# Fitting a nanobody to a Paenibacillus metallopeptidase

How can a binder grip a surface that mixes broad aromatic rings, small polar groups, a positive charge and exposed backbone? Rings need close packing, while polar groups need partners to replace the water they lose. This is the problem posed by a site on the peptidase M10 metallopeptidase domain-containing protein from Paenibacillus.

Target sequence: MRKKIIASVMAALCIGSSIAYADTGTAHIKIGSISGGASNISYWYDTSVSSYGQNGAVDNARSQWDSISSGIGWSAGTQSSAKMKVFAGYQALPGGTYGQTSYYNYNWYGGVDQVYSDDVTNGSSYDQAQVILDAGWTSSWSQSERWMNAGHEVGHVLGMNHFENSPEHAGSHWMKSGRYTLTTPTEIDIAHMRTKWGY

Starting nanobody (VHH): EVQLVESGGGVVQPGGSLRLSCAASGFAISDDRMSWVRQAPGKGPEWVSYISDDGSTIRYADSVKGRFTISRDNSKNTLYLQMNSLRPEDTALYYCAKPIEKPGGRNEFLSSQGTLVTVSS

Co-folded model of the target and the binder:
Amino acid sequence: MRKKIIASVMAALCIGSSIAYADTGTAHIKIGSISGGASNISYWYDTSVSSYGQNGAVDNARSQWDSISSGIGWSAGTQSSAKMKVFAGYQALPGGTYGQTSYYNYNWYGGVDQVYSDDVTNGSSYDQAQVILDAGWTSSWSQSERWMNAGHEVGHVLGMNHFENSPEHAGSHWMKSGRYTLTTPTEIDIAHMRTKWGY
Amino acid sequence: EVQLVESGGGVVQPGGSLRLSCAASGFAISDDRMSWVRQAPGKGPEWVSYISDDGSTIRYADSVKGRFTISRDNSKNTLYLQMNSLRPEDTALYYCAKPIEKPGGRNEFLSSQGTLVTVSS
Repeated sequence: MRKKIIASVMAALCIGSSIAYADTGTAHIKIGSISGGASNISYWYDTSVSSYGQNGAVDNARSQWDSISSGIGWSAGTQSSAKMKVFAGYQALPGGTYGQTSYYNYNWYGGVDQVYSDDVTNGSSYDQAQVILDAGWTSSWSQSERWMNAGHEVGHVLGMNHFENSPEHAGSHWMKSGRYTLTTPTEIDIAHMRTKWGY
Repeated sequence: EVQLVESGGGVVQPGGSLRLSCAASGFAISDDRMSWVRQAPGKGPEWVSYISDDGSTIRYADSVKGRFTISRDNSKNTLYLQMNSLRPEDTALYYCAKPIEKPGGRNEFLSSQGTLVTVSS
């Protein structure tokens, strides 16, 4: 079965197209959403997350996004029931990829079928999101950079697209691909998240 | 350790009924998606029935709709399959399954060993 590349996987720094932004469309915010909304998303971390020292980064990501909107909230879930599942691994992703968010719906026999990022952008819902954080390429990263990386991926769970998509938001942001020293989302990150989930 | 142990198979005449049980340990069945699967002699596995973690979604294979009922008893941590109006083509090894969560959306399952149901006149 052929799998589409999830847009959130891009590790390359995209500098520099400044395009006049004229839309409230899908460039930066996906139309589709996690099923049941974001006010109480169950989460679960595989043991690999603590094994590679990523718990704090994911905890910060959840806390920061929660803090900006009453429409975002989290509760601890189980391995099987959680709607956000987080994994980490040494070079667990294709070369140079620092993190990946993928989307799934439960099928009728209890497994999952992938929902591709483009379909979510265009309005498809998803029952579960999986976050994979690289621990190989990022092994030398600072805490701030790991926090940004996790924040970026959790932002994708919450329905954000990349901010380098045309028309680009200039500067560094959690939702921009790359490596940045950002312990919290920027005002532009926050404004877009609030557009989707409210205050 | 997570385990699933099924029971209740046997030999029954066409039109008869059986109730299969699947006792779970190491997790709460109320927190998990659960399925029944069967494998007839010489054939591949066939999903029979499914119940979501909160019970809001219940599905059946077309071949068993109206005859089989999936249920669970949370106080006994046990999944059930009530099989009524059994037919010779229902003859199979029956087992219960739960998903094992793997990165990358892989569909892996933990299953019980299975109990044989034979429907013959």

All structures and binding outcomes here are computed, not measured. Numbering runs sequentially along each chain and follows no antibody scheme. Each design changes the baseline, the best nanobody so far, and is compared with it.

## 1. Y50R+G105A

Binder Y50 rests against target W108, Y109 and G110, while the backbone of binder G105 hydrogen-bonds to target Y104 and Q130. Does Y50R+G105A make a better, worse or equivalent binder?

Prediction: Worse binder. No reliable pose emerges, and the start remains the baseline. Losing the ring or crowding the glycine site could be responsible, but the two effects cannot be separated here.

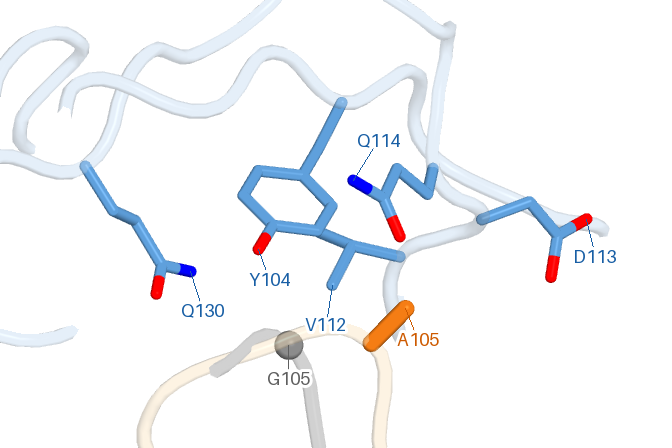
G105A is shown with the old residue in gray, the new side chain in orange and target residues, including Y104, V112 and Q130, in blue. In every panel, a dashed line is a polar contact in that particular model; some don't hold up in repeat predictions, and the text doesn't count them.

## 2. E101Q+F109H

Binder E101 packs against target Q79 and K85, with a backbone hydrogen bond to the former and a salt bridge to the latter. Binder F109 lies on target Y109 and G110. Where does E101Q+F109H belong: stronger binder, weaker binder or no change?

Prediction: Weaker binder. The modelled complex is too uncertain to read. Glutamine removes a charge and histidine offers a smaller, more polar ring, so either change may contribute.

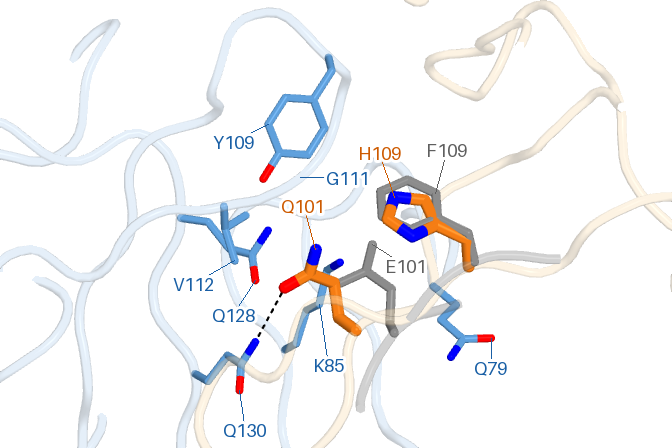
E101Q+F109H appears among target Q79, K85, Y109, G111 and Q128.

## 3. Y50N

Binder Y50 covers the target loop at W108, Y109 and G110. Is Y50N a gain, a loss or neutral for binding?

Prediction: Loss. The nanobody cannot be placed with confidence. Asparagine is probably too short and polar to replace a ring against this aromatic loop.

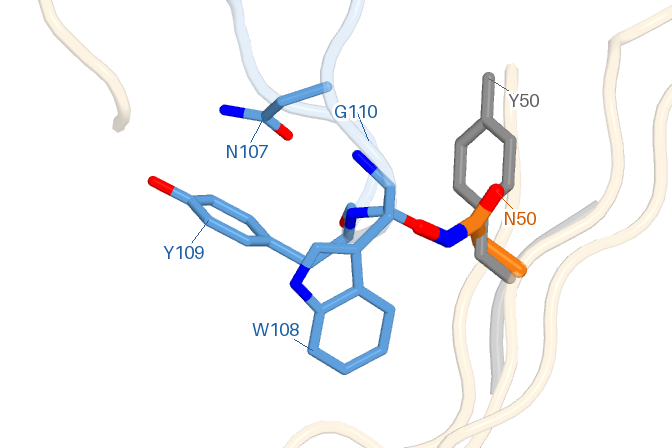
Y50N is shown beside target N107, W108, Y109 and G110.

## 4. E101D

Binder E101 contacts target Q79 and pairs its charge with target K85. Is the E101D binder better, worse or equivalent?

Prediction: Better binder. D101 keeps the salt bridge and the backbone bond to target Q79, stops packing on Q79, and adds a hydrogen bond to target Q128. Binder K98 also gains a hydrogen bond to target S80. The shorter side chain may seat the same charge more favorably. E101D joins the baseline.

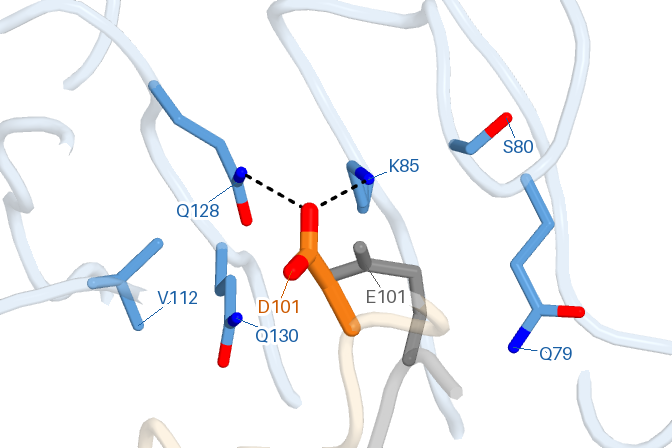
E101D is drawn with target Q79, S80, K85 and Q128.

## 5. P103N

Binder P103 sits against F87 on a target strand. Does P103N give stronger binding, weaker binding or no change?

Prediction: Much weaker binder. There is no dependable pose to inspect. Proline likely supplies both a nonpolar surface for the phenyl ring and a restraint on the binder's loop, and asparagine does neither well.

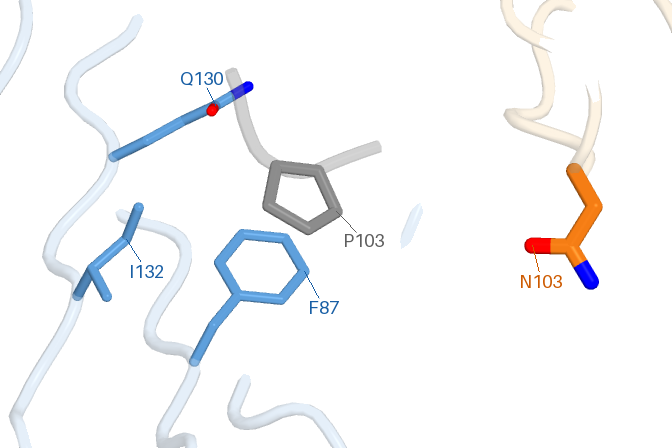
P103N is laid onto the earlier design's pose near target F87, Q130 and I132.

## 6. F109I

Binder F109 leans on target Y109 and G110. Which binding label fits F109I: gain, loss or neutral?

Prediction: Loss. I109 holds no consistent contact with the target, although binder R33 picks up packing on target G110. A branched chain seems a poor substitute for a flat ring here.

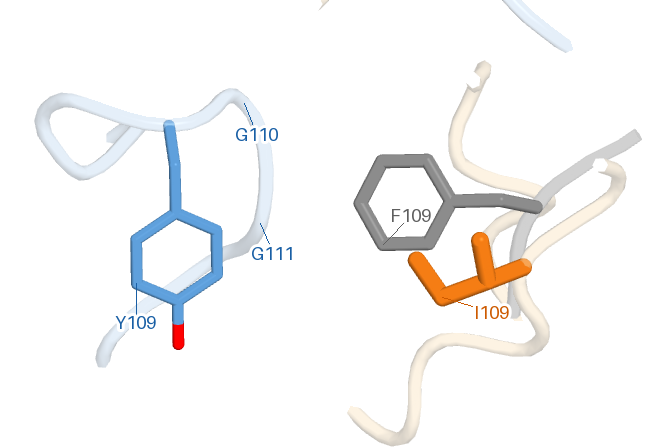
F109I appears next to target Y109, G110 and G111.

## 7. D32R+G104I

Binder D32 touches and hydrogen-bonds to target S80, and the backbone of binder G104 bonds to target Q130. Does D32R+G104I bind better, worse or equally well?

Prediction: Far worse binder. Its placement is unresolved. Reversing the charge at 32 could disturb the polar contact, or a branched residue at 104 could strain the loop, but neither change is tested alone.

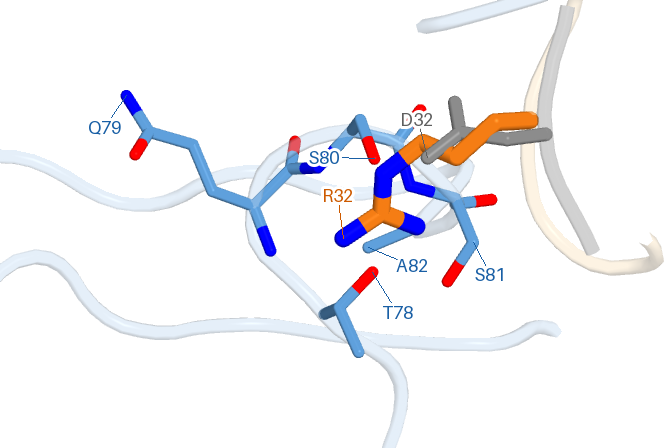
D32R is overlaid on the earlier design's pose beside target T78, Q79, S80 and S81.

## 8. F109V

The ring of binder F109 meets target Y109 and G110. Should F109V be sorted as stronger, weaker or unchanged in binding?

Prediction: Much weaker binder. No trustworthy arrangement of the complex results. Valine is shorter still than isoleucine, which suggests that reach and surface area matter at this position.

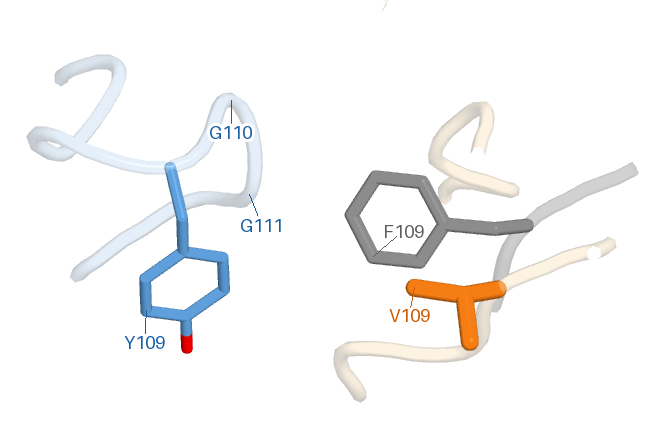
F109V is shown with target Y109, G110 and G111.

## 9. G105S

In the current baseline, binder G105 hydrogen-bonds through its backbone to target Y104. Is G105S a binding gain, a loss or neutral?

Prediction: Large loss. The new contacts cannot be assigned reliably. Along with the earlier alanine-containing design, this suggests that the loop needs glycine's small size or backbone freedom.

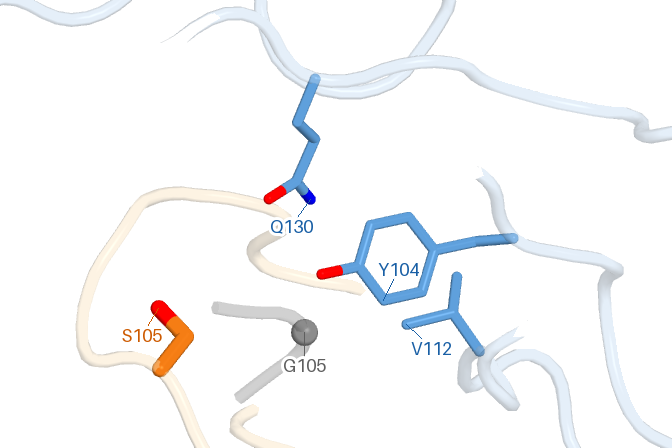
G105S is placed on the earlier design's pose with target Y104, V112 and Q130.

## 10. I100S

Binder I100 only grazes target Q79. Does I100S yield a better, worse or equivalent binder?

Prediction: Far worse binder. The pose becomes uncertain, and so faint an original contact does not explain the drop. Isoleucine may instead support the shape of the binder's own loop.

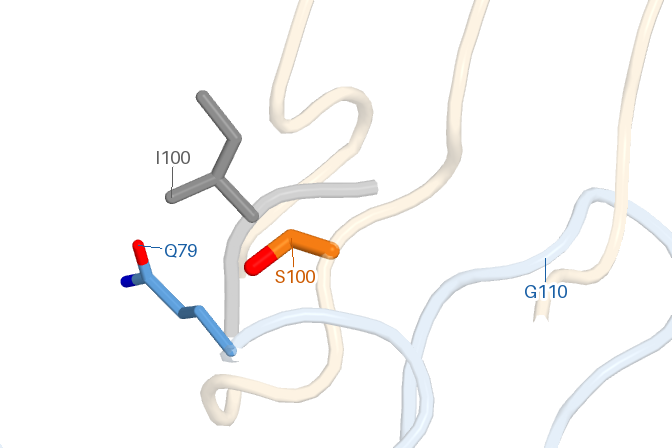
I100S is superimposed on the earlier design's pose near target Q79 and G110.

## 11. Y50N

With D101 now in the baseline, binder Y50 still packs against target W108, Y109 and G110. In this setting, is Y50N stronger, weaker or no different?

Prediction: Weaker binder. Again no convincing pose appears. The improvement at 101 apparently does not make the ring at 50 dispensable.

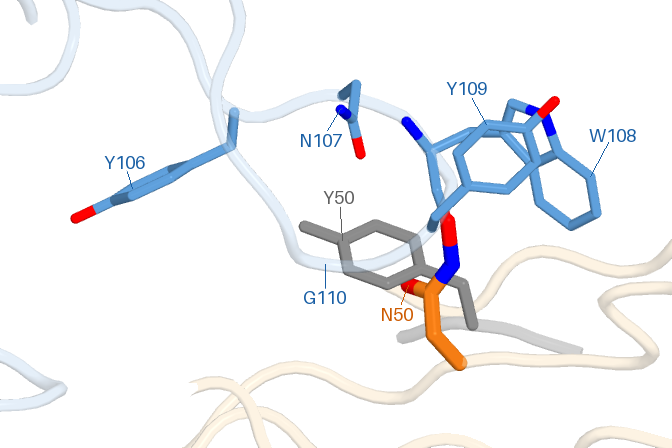
Y50N is drawn alongside target Y106, W108, Y109 and G110.

## 12. D32E+G104H

Binder D32 hydrogen-bonds to target S80, while binder G104 reaches target Q130 through its backbone. Does D32E+G104H count as a gain, a loss or neutral?

Prediction: Gain. E32 hydrogen-bonds to target T78 and S80. H104 keeps the backbone bond and adds packing against target I132, while binder K98 loses its bond to target S80. The longer acid, the added ring or both may help, and position 104 evidently need not be glycine. Both changes enter the baseline.

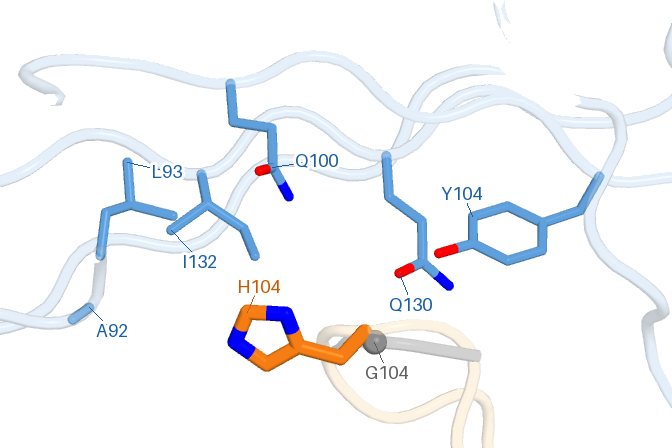
G104H appears among target A92, L93, Y104, Q130 and I132.

## 13. K102S

Binder K102 makes a backbone hydrogen bond to target Q130. Does K102S strengthen binding, weaken it or leave it unchanged?

Prediction: Weaker binder. S102 merely brushes target F87 and Q130, though binder I100 gains a backbone bond to target Q79. Serine has the same backbone groups as lysine, so the lost bond probably reflects a shift in the loop.

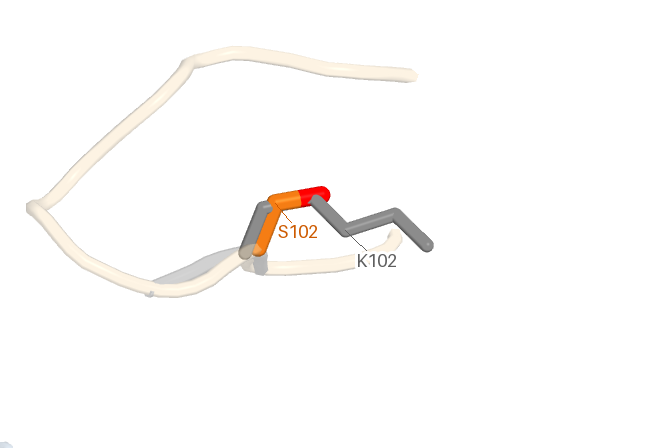
K102S is shown with no target residue close enough to draw.

## 14. F109W

Binder F109 packs against target Y109 and G110. Is F109W a better, worse or equivalent binder?

Prediction: Better binder. W109 retains those contacts and extends to target G111. Its larger ring system plausibly covers more of the backbone that these glycines leave exposed. F109W is carried into the baseline.

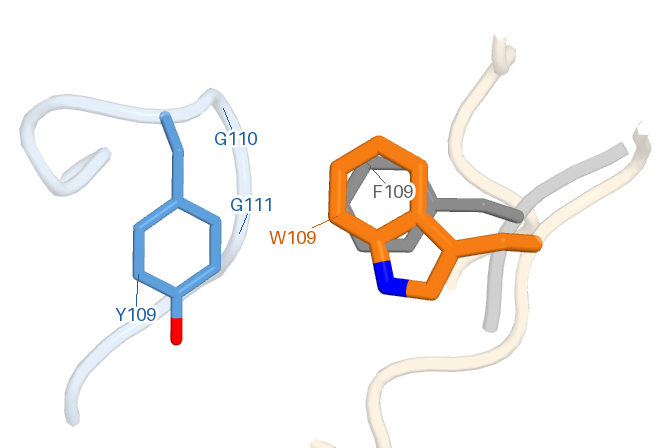
F109W is drawn beside target Y109, G110 and G111.

## 15. W109Y

Binder W109 spans target Y109, G110 and G111. How should W109Y be labelled: gain, loss or neutral?

Prediction: Large loss. The new tyrosine only skims those residues, although binder P99 gains packing on target G110. Aromatic character alone seems insufficient: tyrosine covers less area than tryptophan, and its hydroxyl may fit poorly.

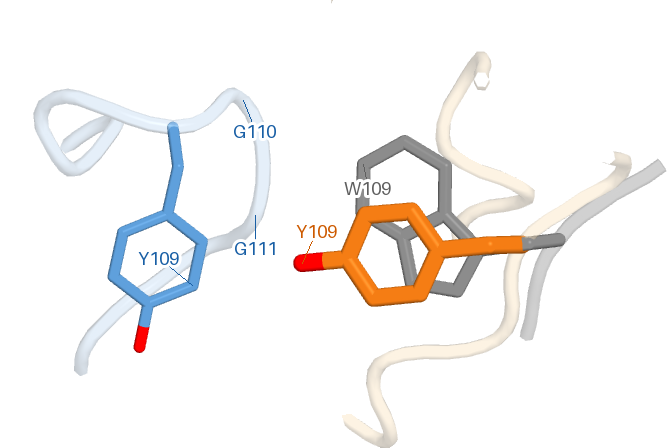
The binder change W109Y appears with target Y109, G110 and G111.

## What this target wants

Design 14 is the best overall. It carries D32E+E101D+G104H+F109W and is predicted to bind far better than the start, with moderate confidence in its modelled interface.

Final sequence: EVQLVESGGGVVQPGGSLRLSCAASGFAISDERMSWVRQAPGKGPEWVSYISDDGSTIRYADSVKGRFTISRDNSKNTLYLQMNSLRPEDTALYYCAKPIDKPHGRNEWLSSQGTLVTVSS

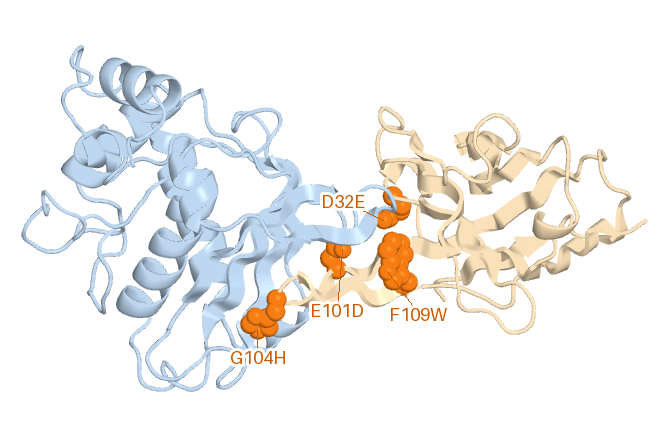
The whole final complex shows the target in pale blue, the binder in pale orange and the side chains that differ from the start as orange spheres.

Against the target stretch from W108 to G111, the predictions favor broad rings on the binder: tyrosine at 50 and tryptophan at 109. Binder R33, S35, W47, R59 and N107 also contact this region, but their preferences are untested.

Near target S80, K85 and Q128, they favor acids. Aspartate is preferred at binder 101, while glutamate at 32 is supported only together with histidine at 104.

Along the target strands bearing F87, Y104, Q130 and I132, they favor a binder loop that combines backbone hydrogen bonds with close packing: K102, P103, H104 and G105, with I100 retained despite its slight contact.

The predictions argue against small polar replacements at binder 50, 100, 102 and 103, a side chain at 105, and branched residues or tyrosine at 109. Neutralizing 101 and reversing the charge at 32 also look unfavorable, though that evidence comes only from paired changes.